# A nanobody against a pyridoxal-dependent decarboxylase

A cysteine sits in a loop at this site on a pyridoxal-dependent decarboxylase from Pseudomonadota, flanked by acidic residues and close to hydrophobic side chains. Every structure and effect described here comes from computer prediction rather than measurement.

Target sequence: NTIGSSEACMLGGMAMKWRWRKRMEAAGKPTDKPNLVCGPVQICWHKFARYWDVELREIPMRPCQLFMDPKRMIEACDENTIGVVPTFG

Starting nanobody: EVQLQASGGGFVQPGGSLRLSCAASGYTDLGPAVGWFRQAPGKEREFVSAILRGFPDTTYYADSVKGRFTISRDNSKNTVYLQMNSLRAEDTATYYCAPGGRVRGRSLSEEDNYWGQGTQVTVSS

Numbering runs sequentially along each chain, without an antibody scheme. Each step makes substitutions in the nanobody and is compared with the current lead, initially the starting design.

## CDR1 and its neighbouring loops

Q: What happens with lysine in place of Pro32 and glycine in place of Pro56?

A: Predicted affinity decreases sharply, and no reliable pose emerges. Pro32 in CDR1 rests on the target's Cys77 and Thr81, while Pro56 in CDR2 has no regular partner. Removing two prolines may loosen the loops, but neither substitution can be blamed individually.

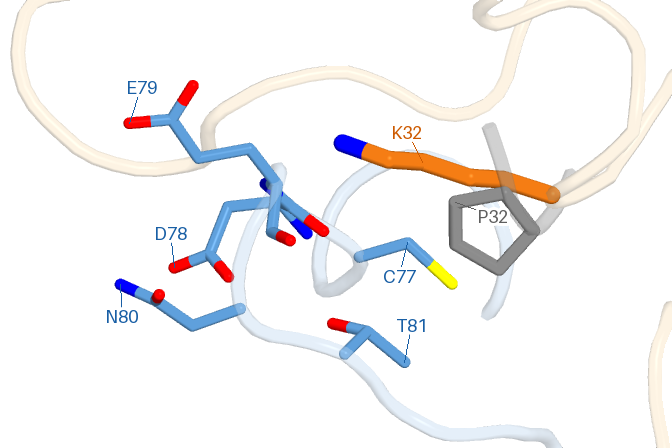
Lysine in place of Pro32 near the target's Cys77 and Thr81, with the old side chain gray, the new one orange and target residues blue. These views use one predicted model apiece and draw its polar contacts as dashes; the description keeps to bonds found in a majority of the models.

Q: What about arginine in place of Tyr27 and glycine in place of Leu108?

A: Predicted affinity holds steady, so the lead stays. Position 27 in CDR1 has no lasting contact either way. CDR3 loses Leu108's packing against the target's Glu75, but its Val103 takes up that contact, perhaps compensating.

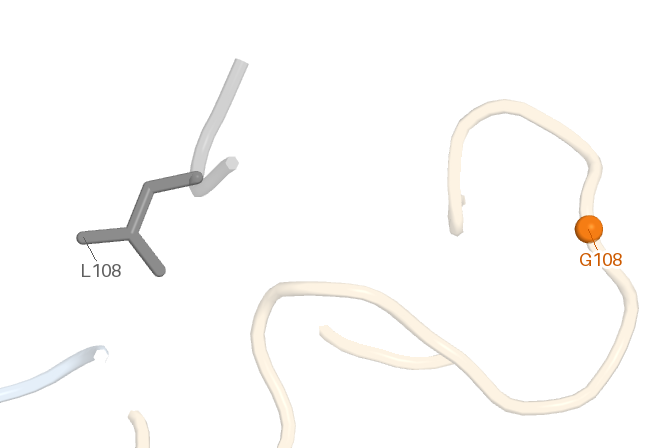
Glycine in place of Leu108, with the old binder laid onto the new pose and no target residue close enough to draw.

Q: How does glutamate in place of Tyr27 fare with alanine in place of Gly54?

A: Predicted affinity decreases steeply, leaving no dependable pose. Gly54 in CDR2 grazes the target's Met16 and Val84, where even a methyl group might crowd the loop. The new charge at 27 could also contribute.

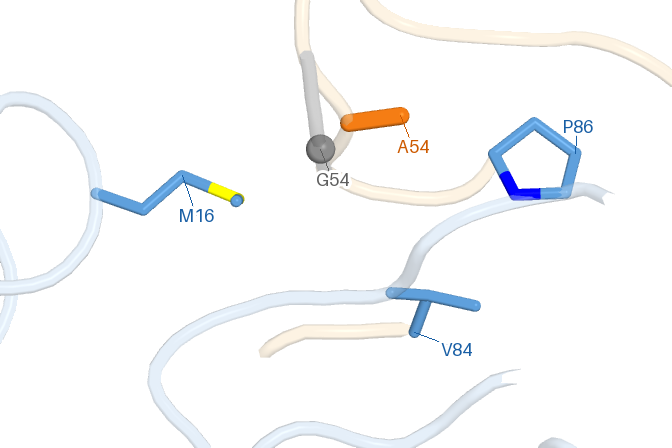
Alanine in place of Gly54, beside the target's Met16, Val84 and Pro86.

## CDR2 and the surface around the target's Pro86

Q: What follows from arginine in place of Thr58 and alanine in place of Gly100?

A: Predicted affinity is essentially unchanged, and neither is kept. Arg58 lies against the target's Pro86, as threonine does, and Ala100 in CDR3 still brushes its Ile74. The pose shifts: the binder's Leu52 gains packing on Ile74, while Phe47 leaves the target's Pro70 and Gly101 loses its backbone hydrogen bond to Cys77.

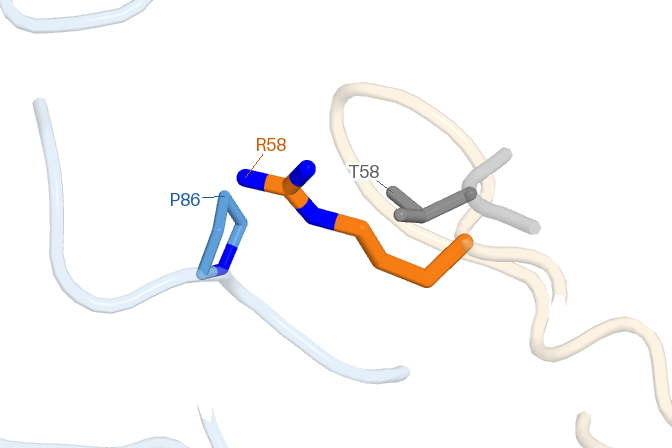
Arginine in place of Thr58, next to the target's Pro86.

Q: And threonine in place of both Tyr27 and Pro56?

A: Predicted affinity stays level and the lead stands, although the binder's Phe55 picks up the target's Ala15. Neither substituted position holds a steady contact before or after. Proline at 56 thus looks dispensable, which points tentatively to position 32 in the first step.

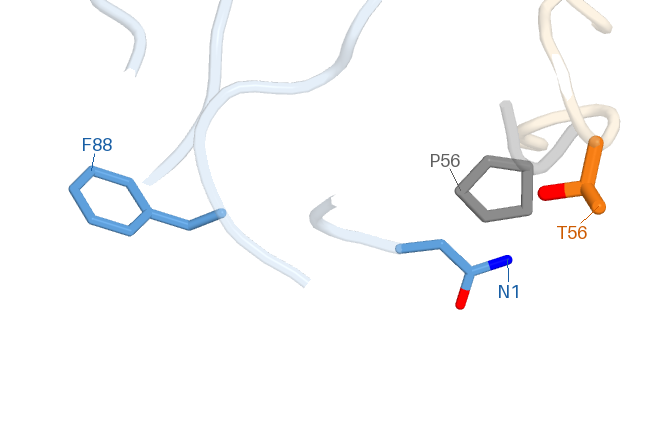
Threonine in place of Pro56, with the target's Asn1 and Phe88.

Q: What do serine in place of Thr58 and alanine in place of Val103 do?

A: Predicted affinity increases, and this becomes the current lead. Ser58 gives up threonine's packing on the target's Pro86, and position 103 in CDR3 has no consistent partner in either form. The contacts do not explain the gain.

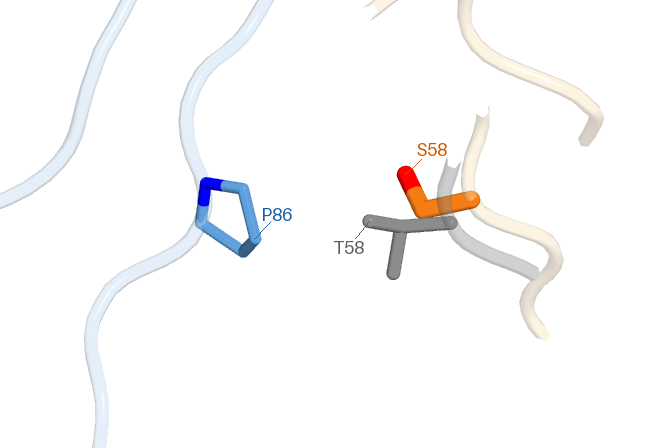
Serine in place of Thr58, near the target's Pro86.

Q: How do threonine in place of Arg53 and leucine in place of Phe55 compare?

A: Predicted affinity decreases, so the lead remains. Thr53 keeps the backbone hydrogen bond to the target's Val84 and trades packing on Arg23 for Gly83, removing a close pair of positive charges. Leu55 still meets the target's Gly12 and Met16. The smaller side chains may fill this surface less well.

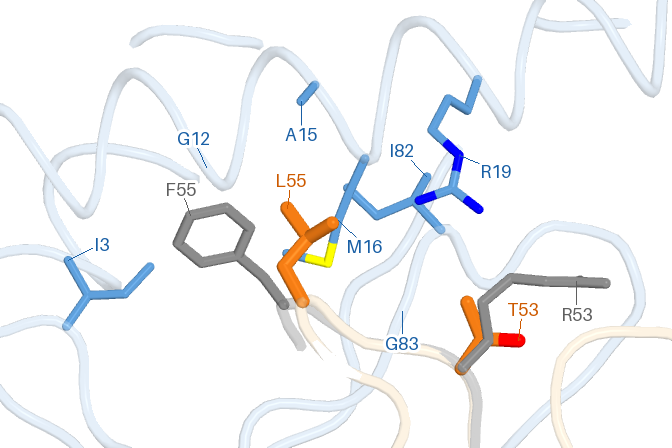
Leucine in place of Phe55 and threonine in place of Arg53, with the target's Gly12, Met16 and Gly83.

## The loop glycines and the helices

Q: What comes of arginine in place of Gly54 and aspartate in place of Gly100?

A: There is a large decrease in predicted affinity, with no settled pose. Both glycines only skim the target, Gly54 at Met16 and Val84, Gly100 at Ile74 and Cys77. Charged side chains plausibly fit poorly against these largely nonpolar patches.

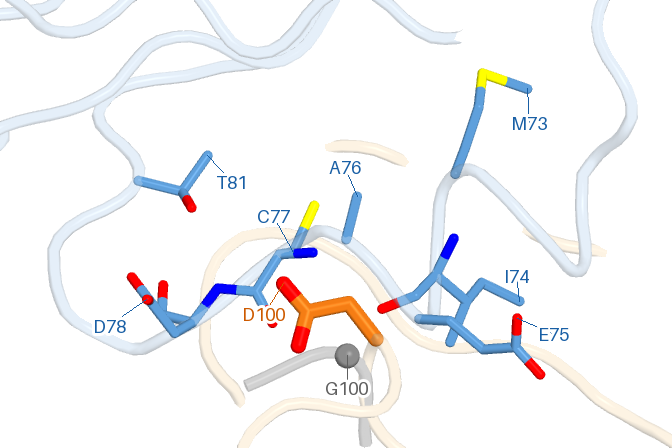
Aspartate in place of Gly100, laid onto the earlier pose near the target's Ile74, Cys77 and Asp78.

Q: What about glutamine in place of Asp29 and asparagine in place of Ser107?

A: Predicted affinity barely moves, and both are set aside. Gln29 in CDR1 packs against the target's Arg23, which aspartate only grazes in this lead, while Asn107 in CDR3 loses a faint contact with Glu75. The binder's Arg53 swaps one positive neighbour, the target's Arg23, for another, Arg19.

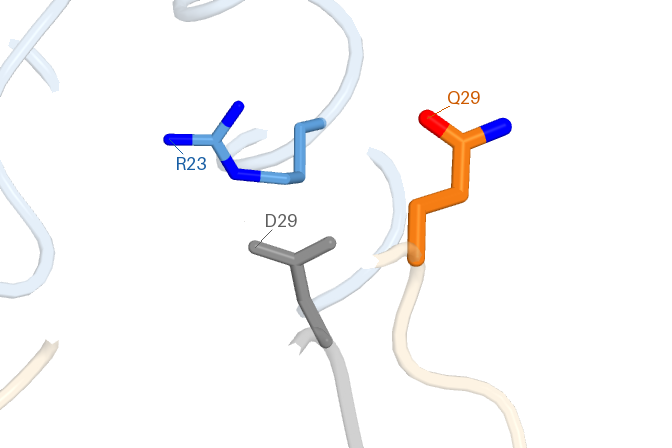
Glutamine in place of Asp29, beside the target's Arg23.

Q: What is the effect of threonine in place of Ser107 and phenylalanine in place of Leu108?

A: Predicted affinity remains about the same, leaving the lead in place. Thr107 has no steady contact. Phe108 retains leucine's packing on the target's Ile74 and Glu75 and adds Lys71, but lacks the backbone hydrogen bond to Glu75, possibly an even trade.

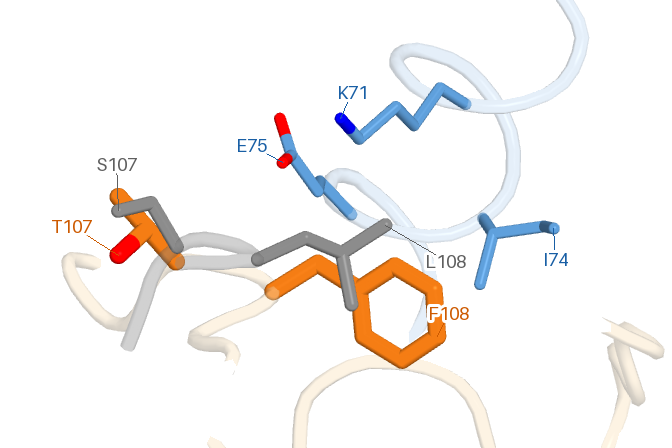
Phenylalanine in place of Leu108 and threonine in place of Ser107, with the target's Lys71, Ile74 and Glu75.

Q: How does the design respond to glutamine in place of Gly54 and leucine in place of Pro99?

A: Predicted affinity decreases heavily, and the pose becomes uncertain. Pro99 lightly touches the target's Ile74 and may shape the base of CDR3. Glutamine adds bulk near the target's Met16 and Val84, again suggesting little room at 54.

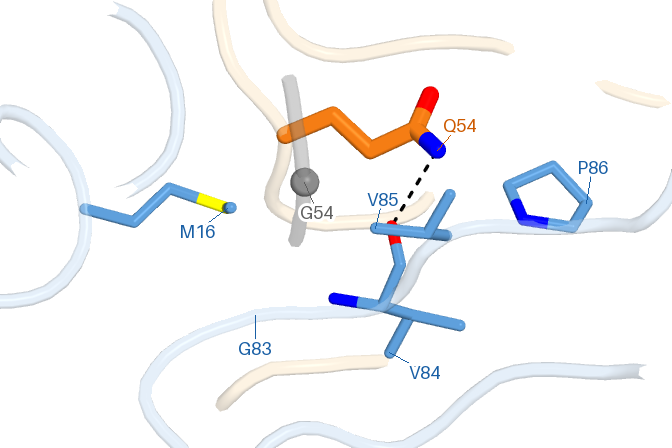
Glutamine in place of Gly54, near the target's Met16, Gly83 and Val84.

## Around the target's Val84 and Cys77

Q: What happens with proline in place of Leu52 and isoleucine in place of Arg53?

A: Predicted affinity decreases, and the pair is dropped. Pro52 still packs on the target's Met73 and Val84. Ile53 preserves the backbone bond to Val84 but loses contact with Arg23. Once more, removing the like-charge pairing brings no net benefit, perhaps because arginine's long chain supplies useful packing.

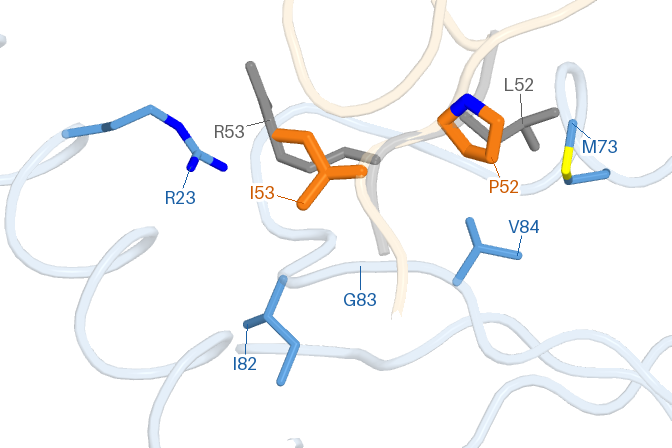
Isoleucine in place of Arg53 and proline in place of Leu52, with the target's Arg23, Met73 and Val84.

Q: What about leucine in place of Ala33 and isoleucine in place of Gly101?

A: Predicted affinity decreases greatly as the pose shifts. Ile101 turns a glancing contact into packing on the target's Cys77, Asp78 and Glu79, but Leu33 keeps only Ile74, losing Cys77. The binder's Pro32 also leaves Cys77, and Phe47 leaves Pro70. The added bulk may displace the nanobody.

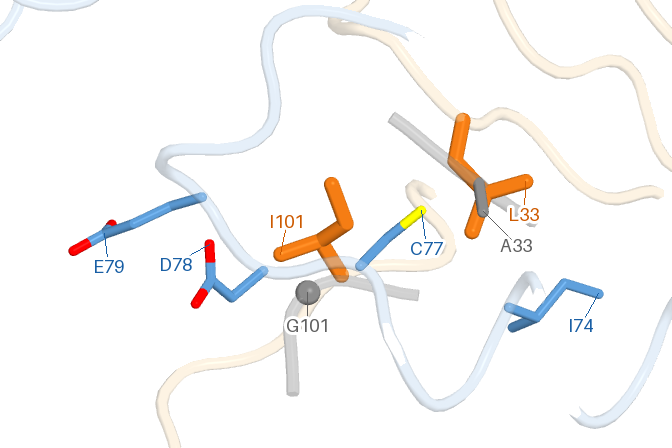
Isoleucine in place of Gly101 and leucine in place of Ala33, with the target's Ile74, Cys77 and Glu79.

Q: And isoleucine in place of Gly35 with asparagine in place of Gly101?

A: Predicted affinity decreases drastically, without a credible pose. Gly35, at the end of CDR1, just reaches the target's Ile74, so a branched side chain might clash there. Asparagine's effect near the target's Cys77 and Asp78 cannot be separated out.

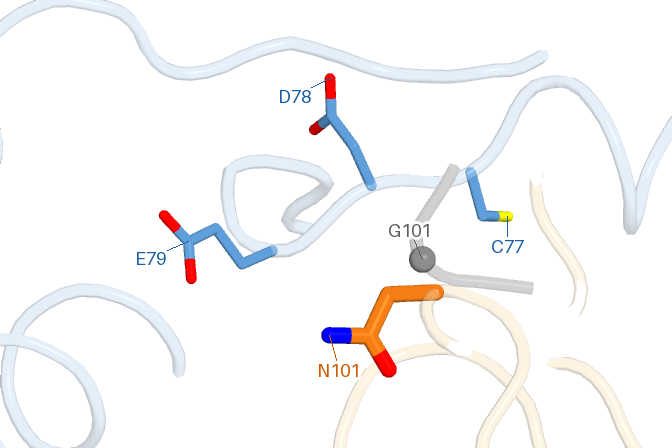
Asparagine in place of Gly101, beside the target's Cys77, Asp78 and Glu79.

Q: What follows from tryptophan in place of Arg53 and leucine in place of Gly54?

A: A severe decrease in predicted affinity follows, with no trustworthy pose. Both add bulk where CDR2 hydrogen-bonds to the backbone of the target's Val84. Every replacement of Gly54 accompanies such a loss, suggesting a need for glycine's size or flexibility, though none is tested alone.

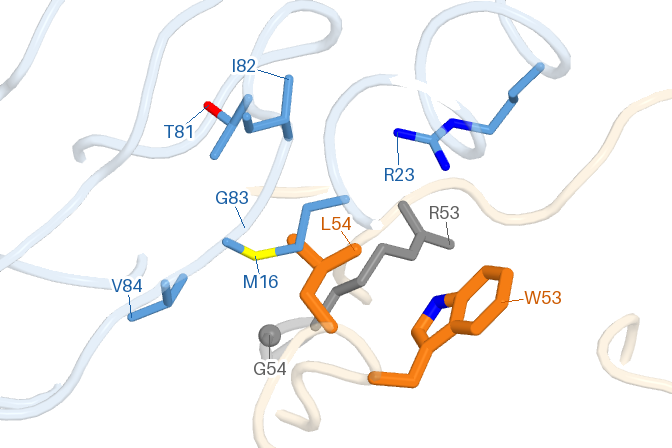
Tryptophan in place of Arg53 and leucine in place of Gly54, with the target's Met16, Arg23 and Val84.

Q: What does leucine in place of both Gly101 and Arg102 do?

A: Predicted affinity increases, making this the current lead. Both original residues graze the target's Cys77 and Asp78. In a shifted pose, Leu101 packs on Glu79 and forms a backbone hydrogen bond with it, while Leu102 has no steady partner. The binder's Tyr27 now hydrogen-bonds to the target's Lys29 and Glu79, which may offset Pro32 and Ala33 leaving Cys77. Bulk at 101 alone therefore seems not to explain the earlier losses.

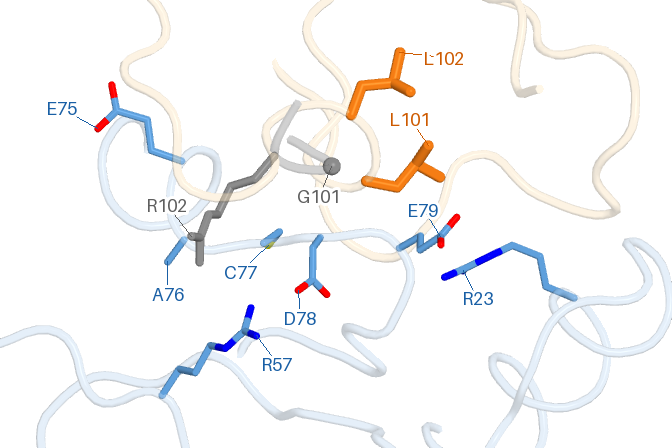
Leucine in place of both Gly101 and Arg102, with the target's Cys77, Asp78 and Glu79.

Q: How do serine in place of Leu52 and histidine in place of Arg104 fare?

A: Predicted affinity increases, and both are carried forward. Ser52 keeps leucine's contacts with the target's Met73 and Val84, while His104 in CDR3 loses arginine's backbone bond to Cys77. The binder's Pro32 regains Cys77 and Ala33 meets Met73, so a smaller residue at 52 may let CDR1 settle, though either substitution could be responsible.

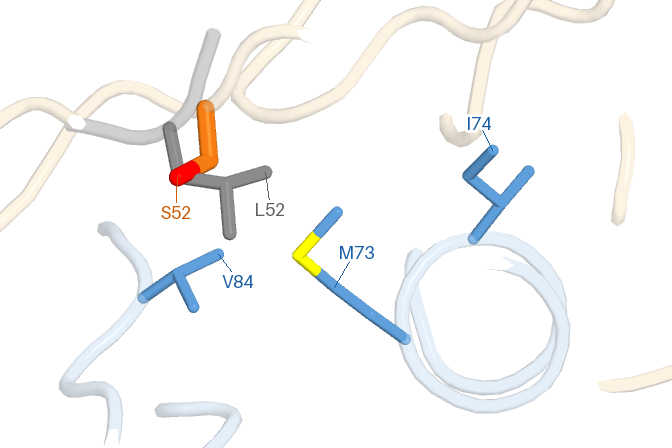
Serine in place of Leu52, with the target's Met73, Ile74 and Val84.

## The whole interface

The best design carries Ser52, Ser58, Leu101, Leu102, Ala103 and His104. Its predicted affinity is far above the start's, with moderate confidence in the modelled interface.

Final nanobody: EVQLQASGGGFVQPGGSLRLSCAASGYTDLGPAVGWFRQAPGKEREFVSAISRGFPDSTYYADSVKGRFTISRDNSKNTVYLQMNSLRAEDTATYYCAPGLLAHGRSLSEEDNYWGQGTQVTVSS

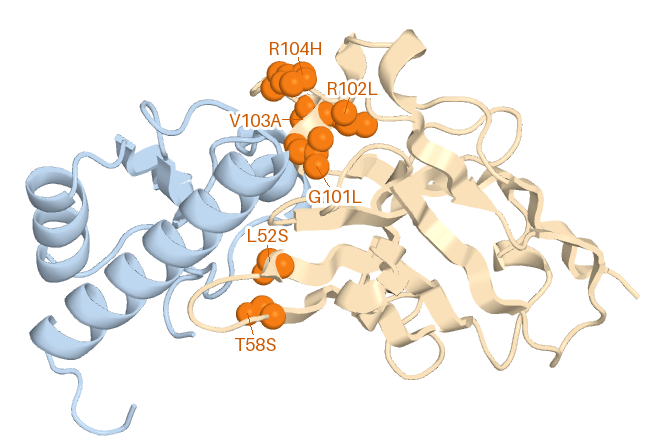
The final complex, with the target pale blue, the binder pale orange and side chains that differ from the start as orange spheres.

The predictions favor nonpolar and aromatic side chains over the target's helices: the binder's Phe55 on Ala8, Gly12, Met16 and Trp45, its Phe47 and Tyr60 on Pro70, and its Phe37 and the more replaceable Leu108 on Lys71 and Ile74. Backbone hydrogen bonds join Arg53 and Phe55 to the target's Val84, and Gly105 and Leu108 to its Glu75. Asp29 forms a salt bridge with the target's Arg23, although glutamine is tolerated.

They also favor compact residues at the centre, with Pro32 on the target's Cys77 and Thr81, and Ala33 and Ser52 on its Met73. Since all substitutions come in pairs, the cautions are inferences: avoid any side chain at binder position 54, bulk at 33 or 35, charge at 32 or 100, and replacing Arg53 merely because it lies near another arginine.